# A Nanobody Against the Strands of an A/B Barrel Protein

A lysine stood out at the binding site, held by the starting nanobody through both backbone hydrogen bonds and a salt bridge. It lay on a strand of the target, a stress-response A/B barrel domain-containing protein from Hypocreomycetidae. All structures and binding outcomes here were computed, and none was measured.

Target sequence: MPYFTIVVPTISEENKDRFLEAWPTLKEELKSQPGVAGVSAGPVVAENGAAATEFKFVQCIAFKTEEDFETFQASAWAKERKERYNERVGGEPTSGRFEVSQFPEGASHKAFTQFSSIVIEDKSKHPEVRKAWMSLVDALGKETWGGVSVGDGPTVGLGLVGWDSLEEAQAAYQDPKAQAALAEYKSLGQHKNLMVQLQ

Starting nanobody: QVQLVESGGALVQPGGSLRLSCAASGFSVSDYNMRWYRQAPGKEREWVAGIDGIILLTKYEDSVKGRFTISRDDARNTVYLQMNSLKPEDTAVYYCAKALRSGSRDDADYWGQGTQVTVSS

The predicted pose of the binder on its target:
């Protein structure tokens, strides 16, 4: 079962430029670590449909298996990076691990990736939430992938959709069928929508 | 002006349940990491639970896992802590907090005044 990890480090405005300058090198180091199957990352440009007001940088790390994730986590590189982060920031970055059922074949590199998160407090509601999500994606005329969180607490469902532009997304959501499907999806739990410029 | 107002603290018997509320103003709870902390008499304040403002993941201190649930209602701009199977060691003043930075459990921008939870037989 493939695993997908999201990591959102704390980066102050004064450190933004230094971080962005260093990121391409750090990305290549991360891609080279044992167990890592892929890395995508980028800034959040919108939250719940509104332009982002703070710098936030989402890192997505793919693993083929749970064992690959565990190998990466146990690596000296990963442990040193966590230690250095804790020394600089205090604590750990926001992160979550997701089990995905499949990746869409031919998932293309899009200018923007929508991350839709919804809390599923009762696991018996998974099929209803998934059905509502798929109805929304169908109404948008898009393909999707994602999965469910692993760990303590309520499950988070994660859906991803690629967009060629913010204007494309805005136009798609104007469709009354999409609006009705979105309202139904939102009624099933706490939700958050991000638009991320992944690279 | 940021404000956080906790409510719902009470005296309960062991095994009981409570729901704490944290009404927020001056910012949107959906955009920030929101957390609950507690401070028992004579102890340091400790982190209890958090919900992130990015992908809605929740995290819990080990002793409350499976018993406490953090949630939020964006329309009411309110954060909740549902506490089930309460134990005497859960006795504390509970504080809601807006995190200053994503990912740090020890770093909070603003705190509420707290609400007292007492669990006694």
């Amino acid at each position: 079962m493939p695993y997908f990890t999201i990591v959102v480090p704390t980066i102050s405005e004064e450190n933004k430029d230094r971080f962005l300058e260093a990121w391409p090198t750090l990305k290549e180091e991360l891609k080279s670590q044992p167990g890592v199957a892929g890395v995508s990352a980028g800034p959040v440009v919108a939250e719940n449909g509104a332009a982002a007001t703070e710098f936030k940088f989402v890192q997505c790390i793919a693993f083929k298996t749970e064992e690959d994730f565990e190998t990466f986590q146990a690596s000296a590189w990963a442990k040193e990076r966590k230690e250095r982060y804790n020394e600089r920031v205090g604590g750990e970055p926001t992160s979550g691990r997701f089990e995905v059922s499949q990746f869409p074949e031919g998932a293309s590199h899009k200018a923007f990736t929508q991350f839709s998160s919804i809390v599923i407090e009762d696991k018996s509601k998974h099929p209803e939430v998934r059905k509502a999500w798929m109805s929304l994606v169908d109404a948008l005329g898009k393909e999707t992938w994602g999965g469910v969180s692993v760990g303590d607490g309520p499950t988070v469902g994660l859906g991803l959709v690629g967009w060629d532009s913010l204007e494309e997304a805005q136009a798609a959501y104007q469709d009354p069928k999409a609006q009705a499907a979105l309202a139904e999806y939102k009624s099933l739990g706490q939700h958050k929508n991000l638009m991320v410029q992944l690279q | 002006q940021v404000q956080l107002v906790e409510s719902g603290g009470a005296l309960v018997q062991p095994g009981g349940s409570l729901r704490l509320s944290c009404a927020a103003s001056g910012f949107s709870v959906s955009d920030y990491n929101m957390r609950w902390y507690r401070q028992a008499p004579g102890k340091e304040r400790e982190w209890v639970a958090g919900i992130d403002g990015i992908i809605l993941l929740t995290k819990y201190e080990d002793s409350v896992k499976g018993r406490f649930t953090i949630s939020r209602d964006d329309a009411r701009n309110t954060v909740y802590l549902q506490m089930n199977s309460l134990k005497p060691e859960d006795t504390a003043v509970y504080y809601c907090a807006k995190a200053l930075r994503s990912g740090s459990r020890d770093d909070a921008d603003y705190w509420g005044q707290g609400t007292q939870v007492t669990v006694s037989s």

Numbering runs sequentially along each chain, without an antibody scheme, making that lysine target Lys192. Each mutant was built from, and compared with, the best design so far, called the baseline.

## The CDR loops at the site

Ser30→Thr/Asp52→Leu/Ile54→Thr was a predicted loss for binding. In CDR1, Ser30 had made a backbone hydrogen bond to target Lys192. In CDR2, Asp52 had rested against target Thr94, and Ile54 against target Val8 and Lys56. The mutant could not be placed reliably, and no single mutation could be blamed.

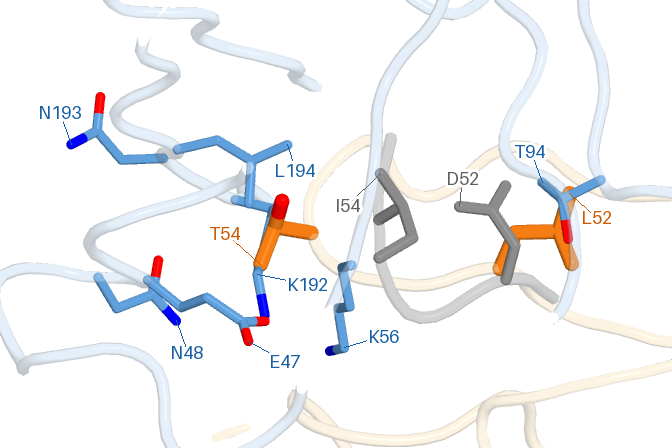
Ile54→Thr and Asp52→Leu overlaid on the baseline pose near target Lys56, Thr94 and Lys192, with old side chains gray, new ones orange and target residues blue. Here and below, any dashes link polar atoms that lie close in one sampled model; only those that persist from model to model count as bonds in the text.

Predicted binding by the Arg101→Ser mutant resembled that of the baseline. This CDR3 arginine had leaned on target Thr10, whereas serine only grazed target Thr10 and Val89. Binder Ser102 also lost its backbone hydrogen bond to that threonine, apparently at little cost.

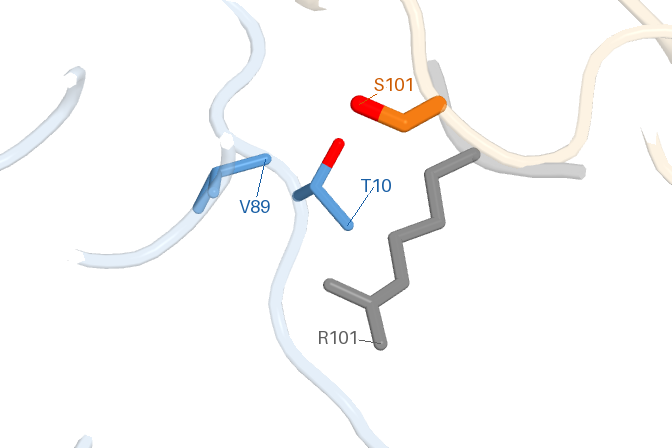
Arg101→Ser beside target Thr10 and Val89.

## Around target Lys192

The binder with Asp31→Asn was predicted to outbind the baseline, and it took over that role. In CDR1, aspartate had formed a salt bridge with target Lys192 but sat near the like charge of target Glu47. Asparagine hydrogen-bonded to the lysine, settled against the glutamate and kept the backbone bond to target Lys56. Relief from repulsion probably outweighed the lost ion pair. Elsewhere, binder Arg101 gained a salt bridge to target Glu54, while binder Gly103 lost a backbone bond to target Glu92.

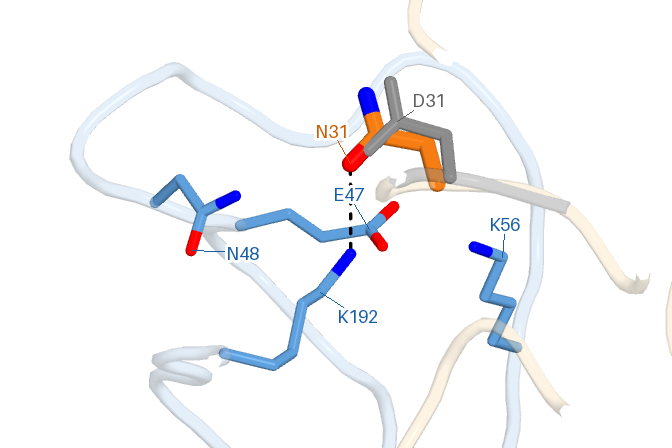
Asp31→Asn among target Glu47, Lys56 and Lys192.

The Leu56→Gln/Asp106→Gly/Asp107→Pro mutant, built from this baseline, was computed to be the stronger binder, and all three mutations were carried forward. Leucine in CDR2 had lain against target Ser117, Val119 and Gln190 through Lys192. Glutamine kept much of that packing and added hydrogen bonds to the side chain of target Ser117 and the backbones of target Ser117 and Gln190. In the framework, Asp74 replaced Arg72 as a partner of target Gln190. Binder positions 106 and 107 made no lasting contact before or after, so glutamine was the likeliest contributor, though it was not tested alone.

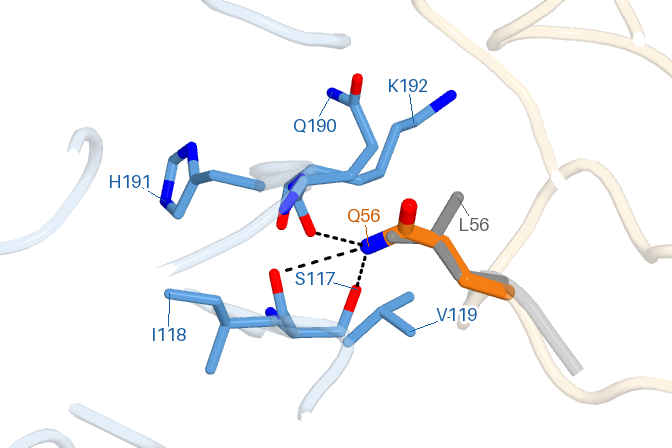
Leu56→Gln beside target Ser117, Val119 and Gln190.

## Target Thr10, Glu54 and the CDR3 edge

The model suggested that Arg101→Lys left affinity where it was. Arginine had made a backbone hydrogen bond to target Thr10 and a salt bridge with target Glu54. Lysine simply rested on the threonine, implying that the bridge contributed little.

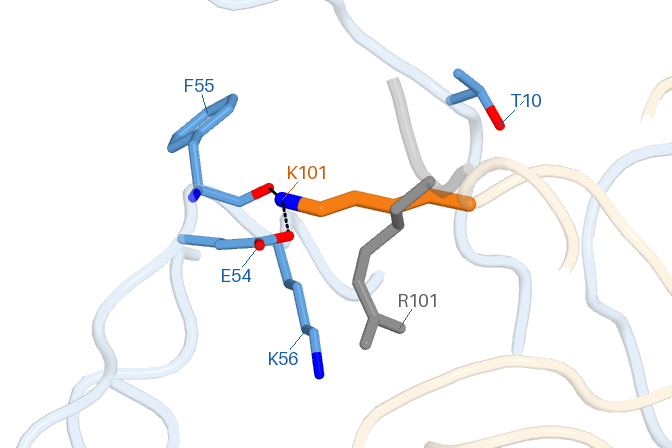
Arg101→Lys near target Thr10 and Glu54.

Asp52→Lys/Gly103→Val/Ser104→Lys was a large loss for predicted binding. Binder Asp52 had lain against target Thr94, while the two CDR3 residues had only brushed the region around target Thr10. No dependable complex emerged. Added bulk or positive charge may have been responsible, but their effects could not be separated.

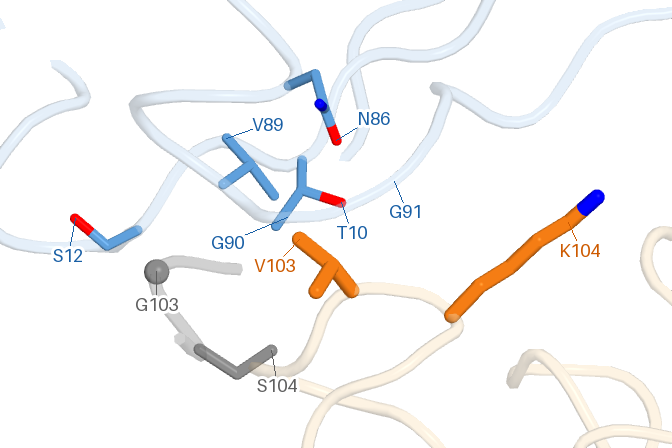
Gly103→Val and Ser104→Lys overlaid on the baseline pose near target Thr10, Ser12 and Val89.

Modelled binding by the Tyr32→Leu mutant trailed far behind that of the baseline. The CDR1 tyrosine had both packed against target Glu54 and hydrogen-bonded to it. Leucine, shorter and without a hydroxyl, held no steady contact. Binder Arg101 also lost its salt bridge to that glutamate, but since the bridge had seemed dispensable, the tyrosine's own contacts probably mattered more.

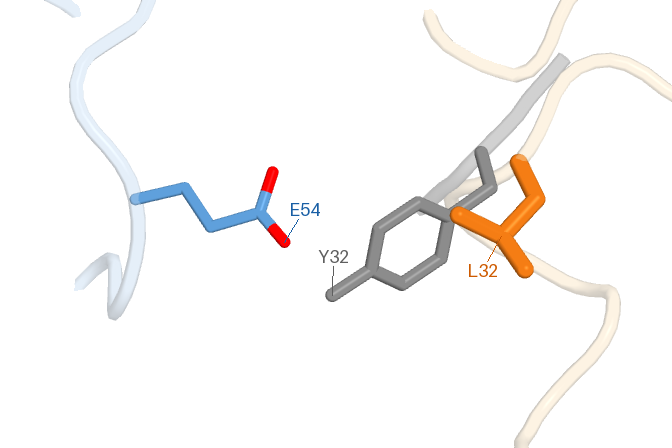
Tyr32→Leu beside target Glu54.

The binder with Arg105→Lys matched the baseline in predicted affinity. Arginine had no stable partner on the target, and lysine merely skimmed target Gly91 and Glu92. A new backbone hydrogen bond from binder Gly103 to target Thr94 brought no evident benefit.

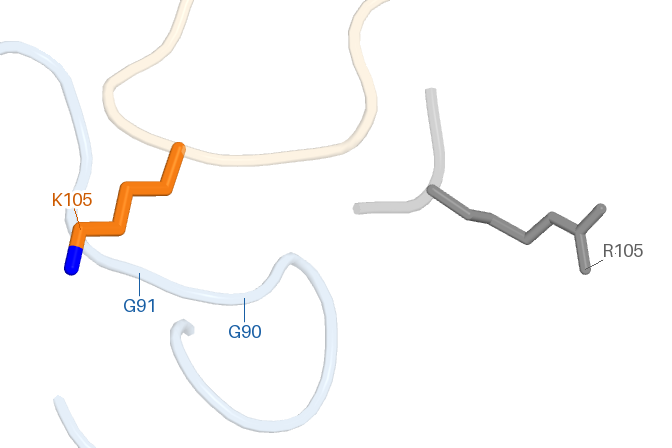
Arg105→Lys near target Gly90 and Gly91, with the baseline overlaid on the mutant's pose.

## CDR1 and CDR2 on the strands

The Asn31→Asp mutant was modelled as a weaker binder than the baseline. This reversal restored both the salt bridge with target Lys192 and the like-charge encounter with target Glu47. It supported the inference that a neutral amide suited a spot flanked by opposite charges.

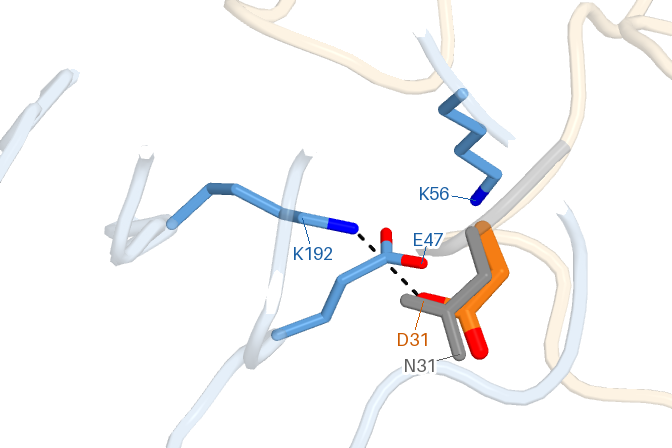
Asn31→Asp among target Glu47, Lys56 and Lys192.

According to the model, Asp52→His left affinity far lower than before. Aspartate had sat against target Thr94, and the histidine mutant found no convincing placement. The ring may have been too large, although that modest contact did not by itself explain so great a loss.

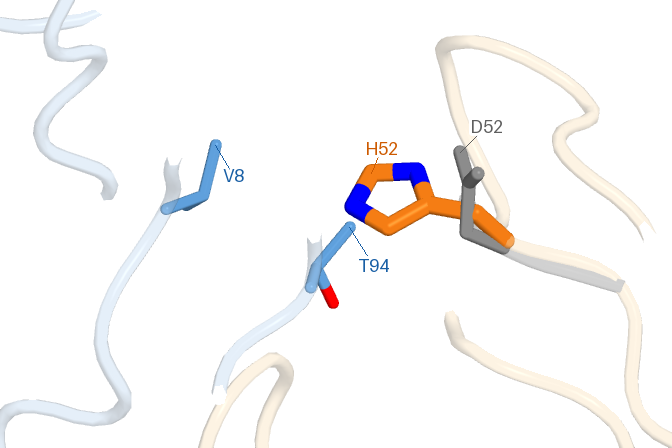
Asp52→His overlaid on the baseline pose near target Val8 and Thr94.

Gln56→Arg was a severe loss for computed binding. Glutamine had fitted against target Val119 and Lys192 while hydrogen-bonding to target Ser117 and Gln190. With arginine, the binding geometry became uncertain, perhaps because a longer, positive side chain was poorly accommodated beside the lysine.

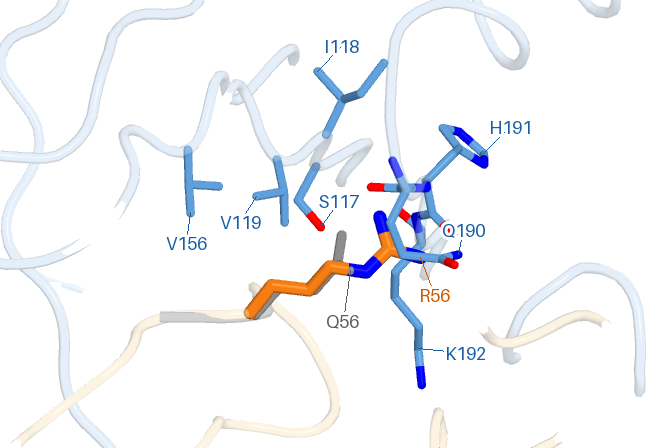
Gln56→Arg overlaid on the baseline pose near target Ser117, Gln190 and Lys192.

Predicted binding by the Asn31→Tyr mutant fell far short of the baseline's. Asparagine had linked target Glu47, Lys56 and Lys192, and no trustworthy structure was obtained with tyrosine. Neutrality alone was apparently insufficient, and the side chain probably also had to be compact.

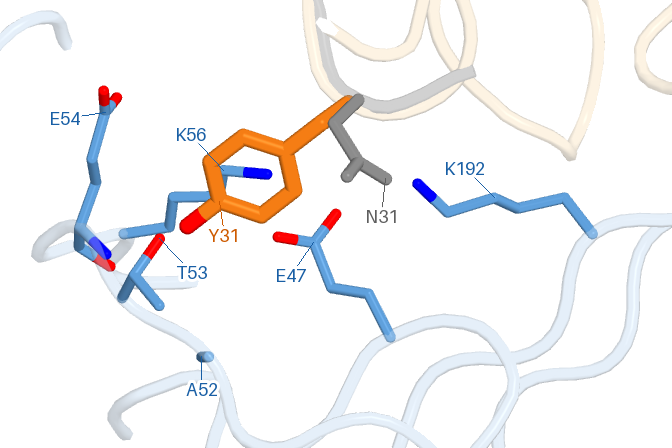
Asn31→Tyr overlaid on the baseline pose among target Glu47, Lys56 and Lys192.

The binder with Asn31→Asp/Gln56→Leu/Arg101→Tyr was expected to underperform the baseline by a wide margin. Aspartate again approached target Glu47, leucine could not make glutamine's hydrogen bonds, and tyrosine lay on target Thr10 with no salt bridge. Binder Asp74 also lost its bonds to target Gln190. The predicted loss exceeded that of Asn31→Asp alone, suggesting that at least one other mutation added to it.

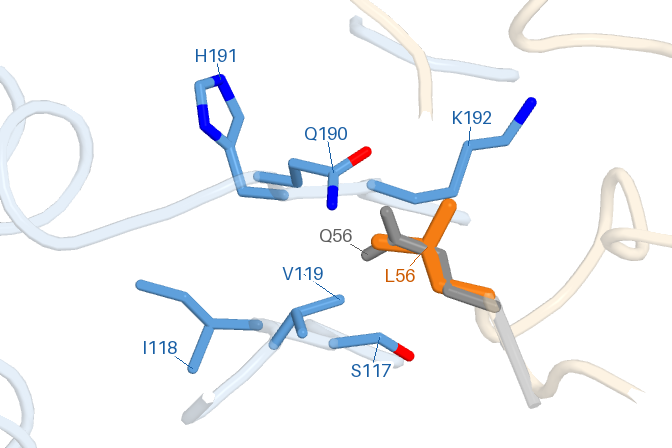
Gln56→Leu beside target Ser117, Val119 and Gln190.

The Ser30→Arg/Gln56→Leu/Leu57→Ser mutant was computed to be much the weaker binder. Position 30 traded its bond to target Lys192 for one to the backbone of target His191, and position 56 again lost its hydrogen bonds. Leu57 had covered target Gly96, Phe98 and Val156, a nonpolar patch that serine scarcely reached. Binder Tyr32 also let go of target Glu54, so the disruption extended beyond the mutated sites.

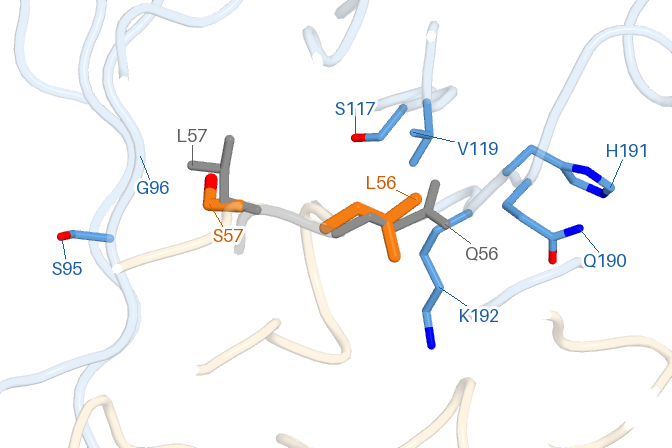
Gln56→Leu and Leu57→Ser near target Gly96, Ser117 and Val119.

The model indicated that Ile54→Tyr/Arg101→Thr/Ser104→Lys lowered affinity sharply. No reliable arrangement showed what replaced the contacts of Ile54 with target Val8 and Lys56, or those of the CDR3 pair with target Thr10. Position 101 had tolerated substitution, so crowding at 54 or a lysine at 104 seemed likelier causes, though neither was isolated.

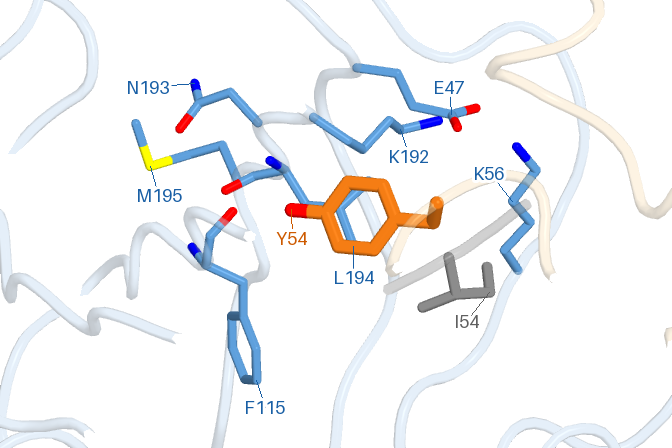
Ile54→Tyr overlaid on the baseline pose near target Lys56, Lys192 and Leu194.

## The CDR3 backbone

Arg101→Gly was a predicted gain for binding and entered the baseline. Glycine gave up the salt bridge with target Glu54 and hardly met target Thr10, but its neighbours gained backbone hydrogen bonds: Ser102 to target Thr94, Gly103 to target Thr10, and Ser104 to target Glu92. Since serine and lysine had made little difference here, the benefit plausibly came from glycine's backbone freedom rather than from simply removing arginine.

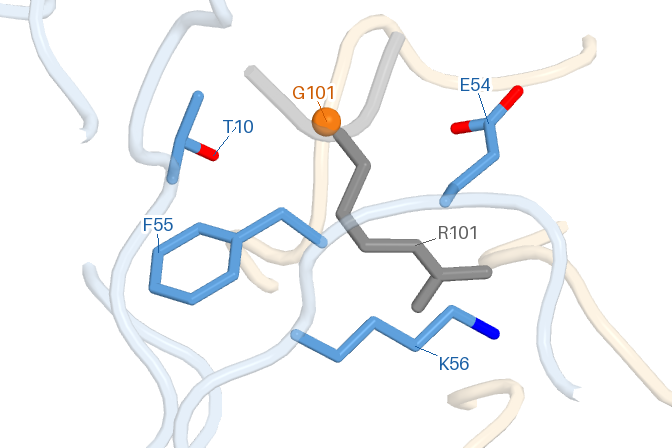
Arg101→Gly near target Thr10 and Glu54.

Computed binding by the Gly103→Arg mutant lagged far behind that of the new baseline. Glycine's backbone bond to target Thr10 disappeared, and arginine found no steady partner. The nanobody shifted, with its Arg35 gaining bonds to the backbones of target Gly90 and Glu92. Meanwhile, binder Asn33 lost its bond to target Thr94, and binder Gln56 its bond to the backbone of target Ser117. The loop's earlier fit may have depended on this glycine.

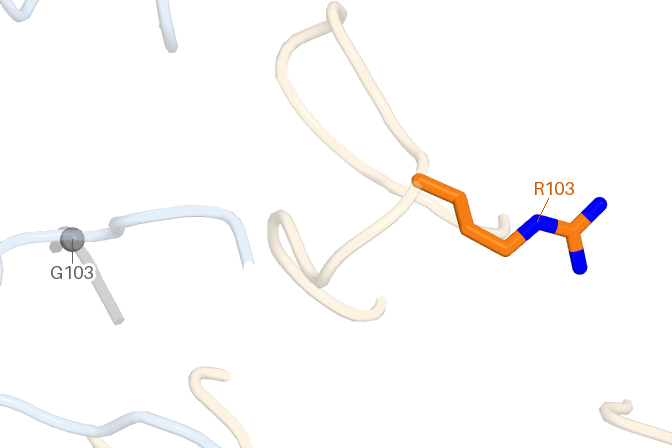
Gly103→Arg, with the baseline overlaid on the mutant's pose.

## The whole interface

The best design carried Asp31→Asn/Leu56→Gln/Arg101→Gly/Asp106→Gly/Asp107→Pro. It was predicted to bind far better than the start, and its interface was modelled with confidence.

Final nanobody: QVQLVESGGALVQPGGSLRLSCAASGFSVSNYNMRWYRQAPGKEREWVAGIDGIIQLTKYEDSVKGRFTISRDDARNTVYLQMNSLKPEDTAVYYCAKALGSGSRGPADYWGQGTQVTVSS

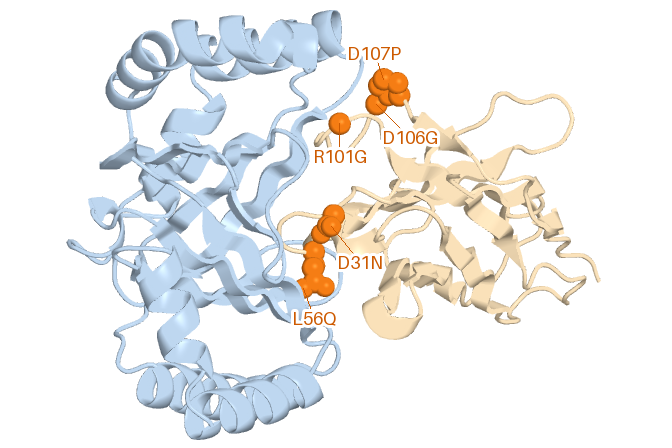
The final complex, with the target pale blue, the binder pale orange and side chains that differ from the start as orange spheres.

In the binder's CDR1, the predictions favored a compact, neutral amide at 31, between target Glu47 and Lys192, and tyrosine at 32 against target Glu54. In CDR2, they favored aspartate at 52 and a hydrogen-bonding glutamine at 56. Aliphatic side chains at 54 and 57 also appeared suitable, although that evidence came only from combined mutations. In CDR3, they favored glycines at 101 and 103, with the loop's backbone bonding to target Thr10, Glu92 and Thr94. The changes to avoid, by the same predictions, were an acid or a large ring at 31, leucine at 32, histidine at 52, and arginine at 56 or 103.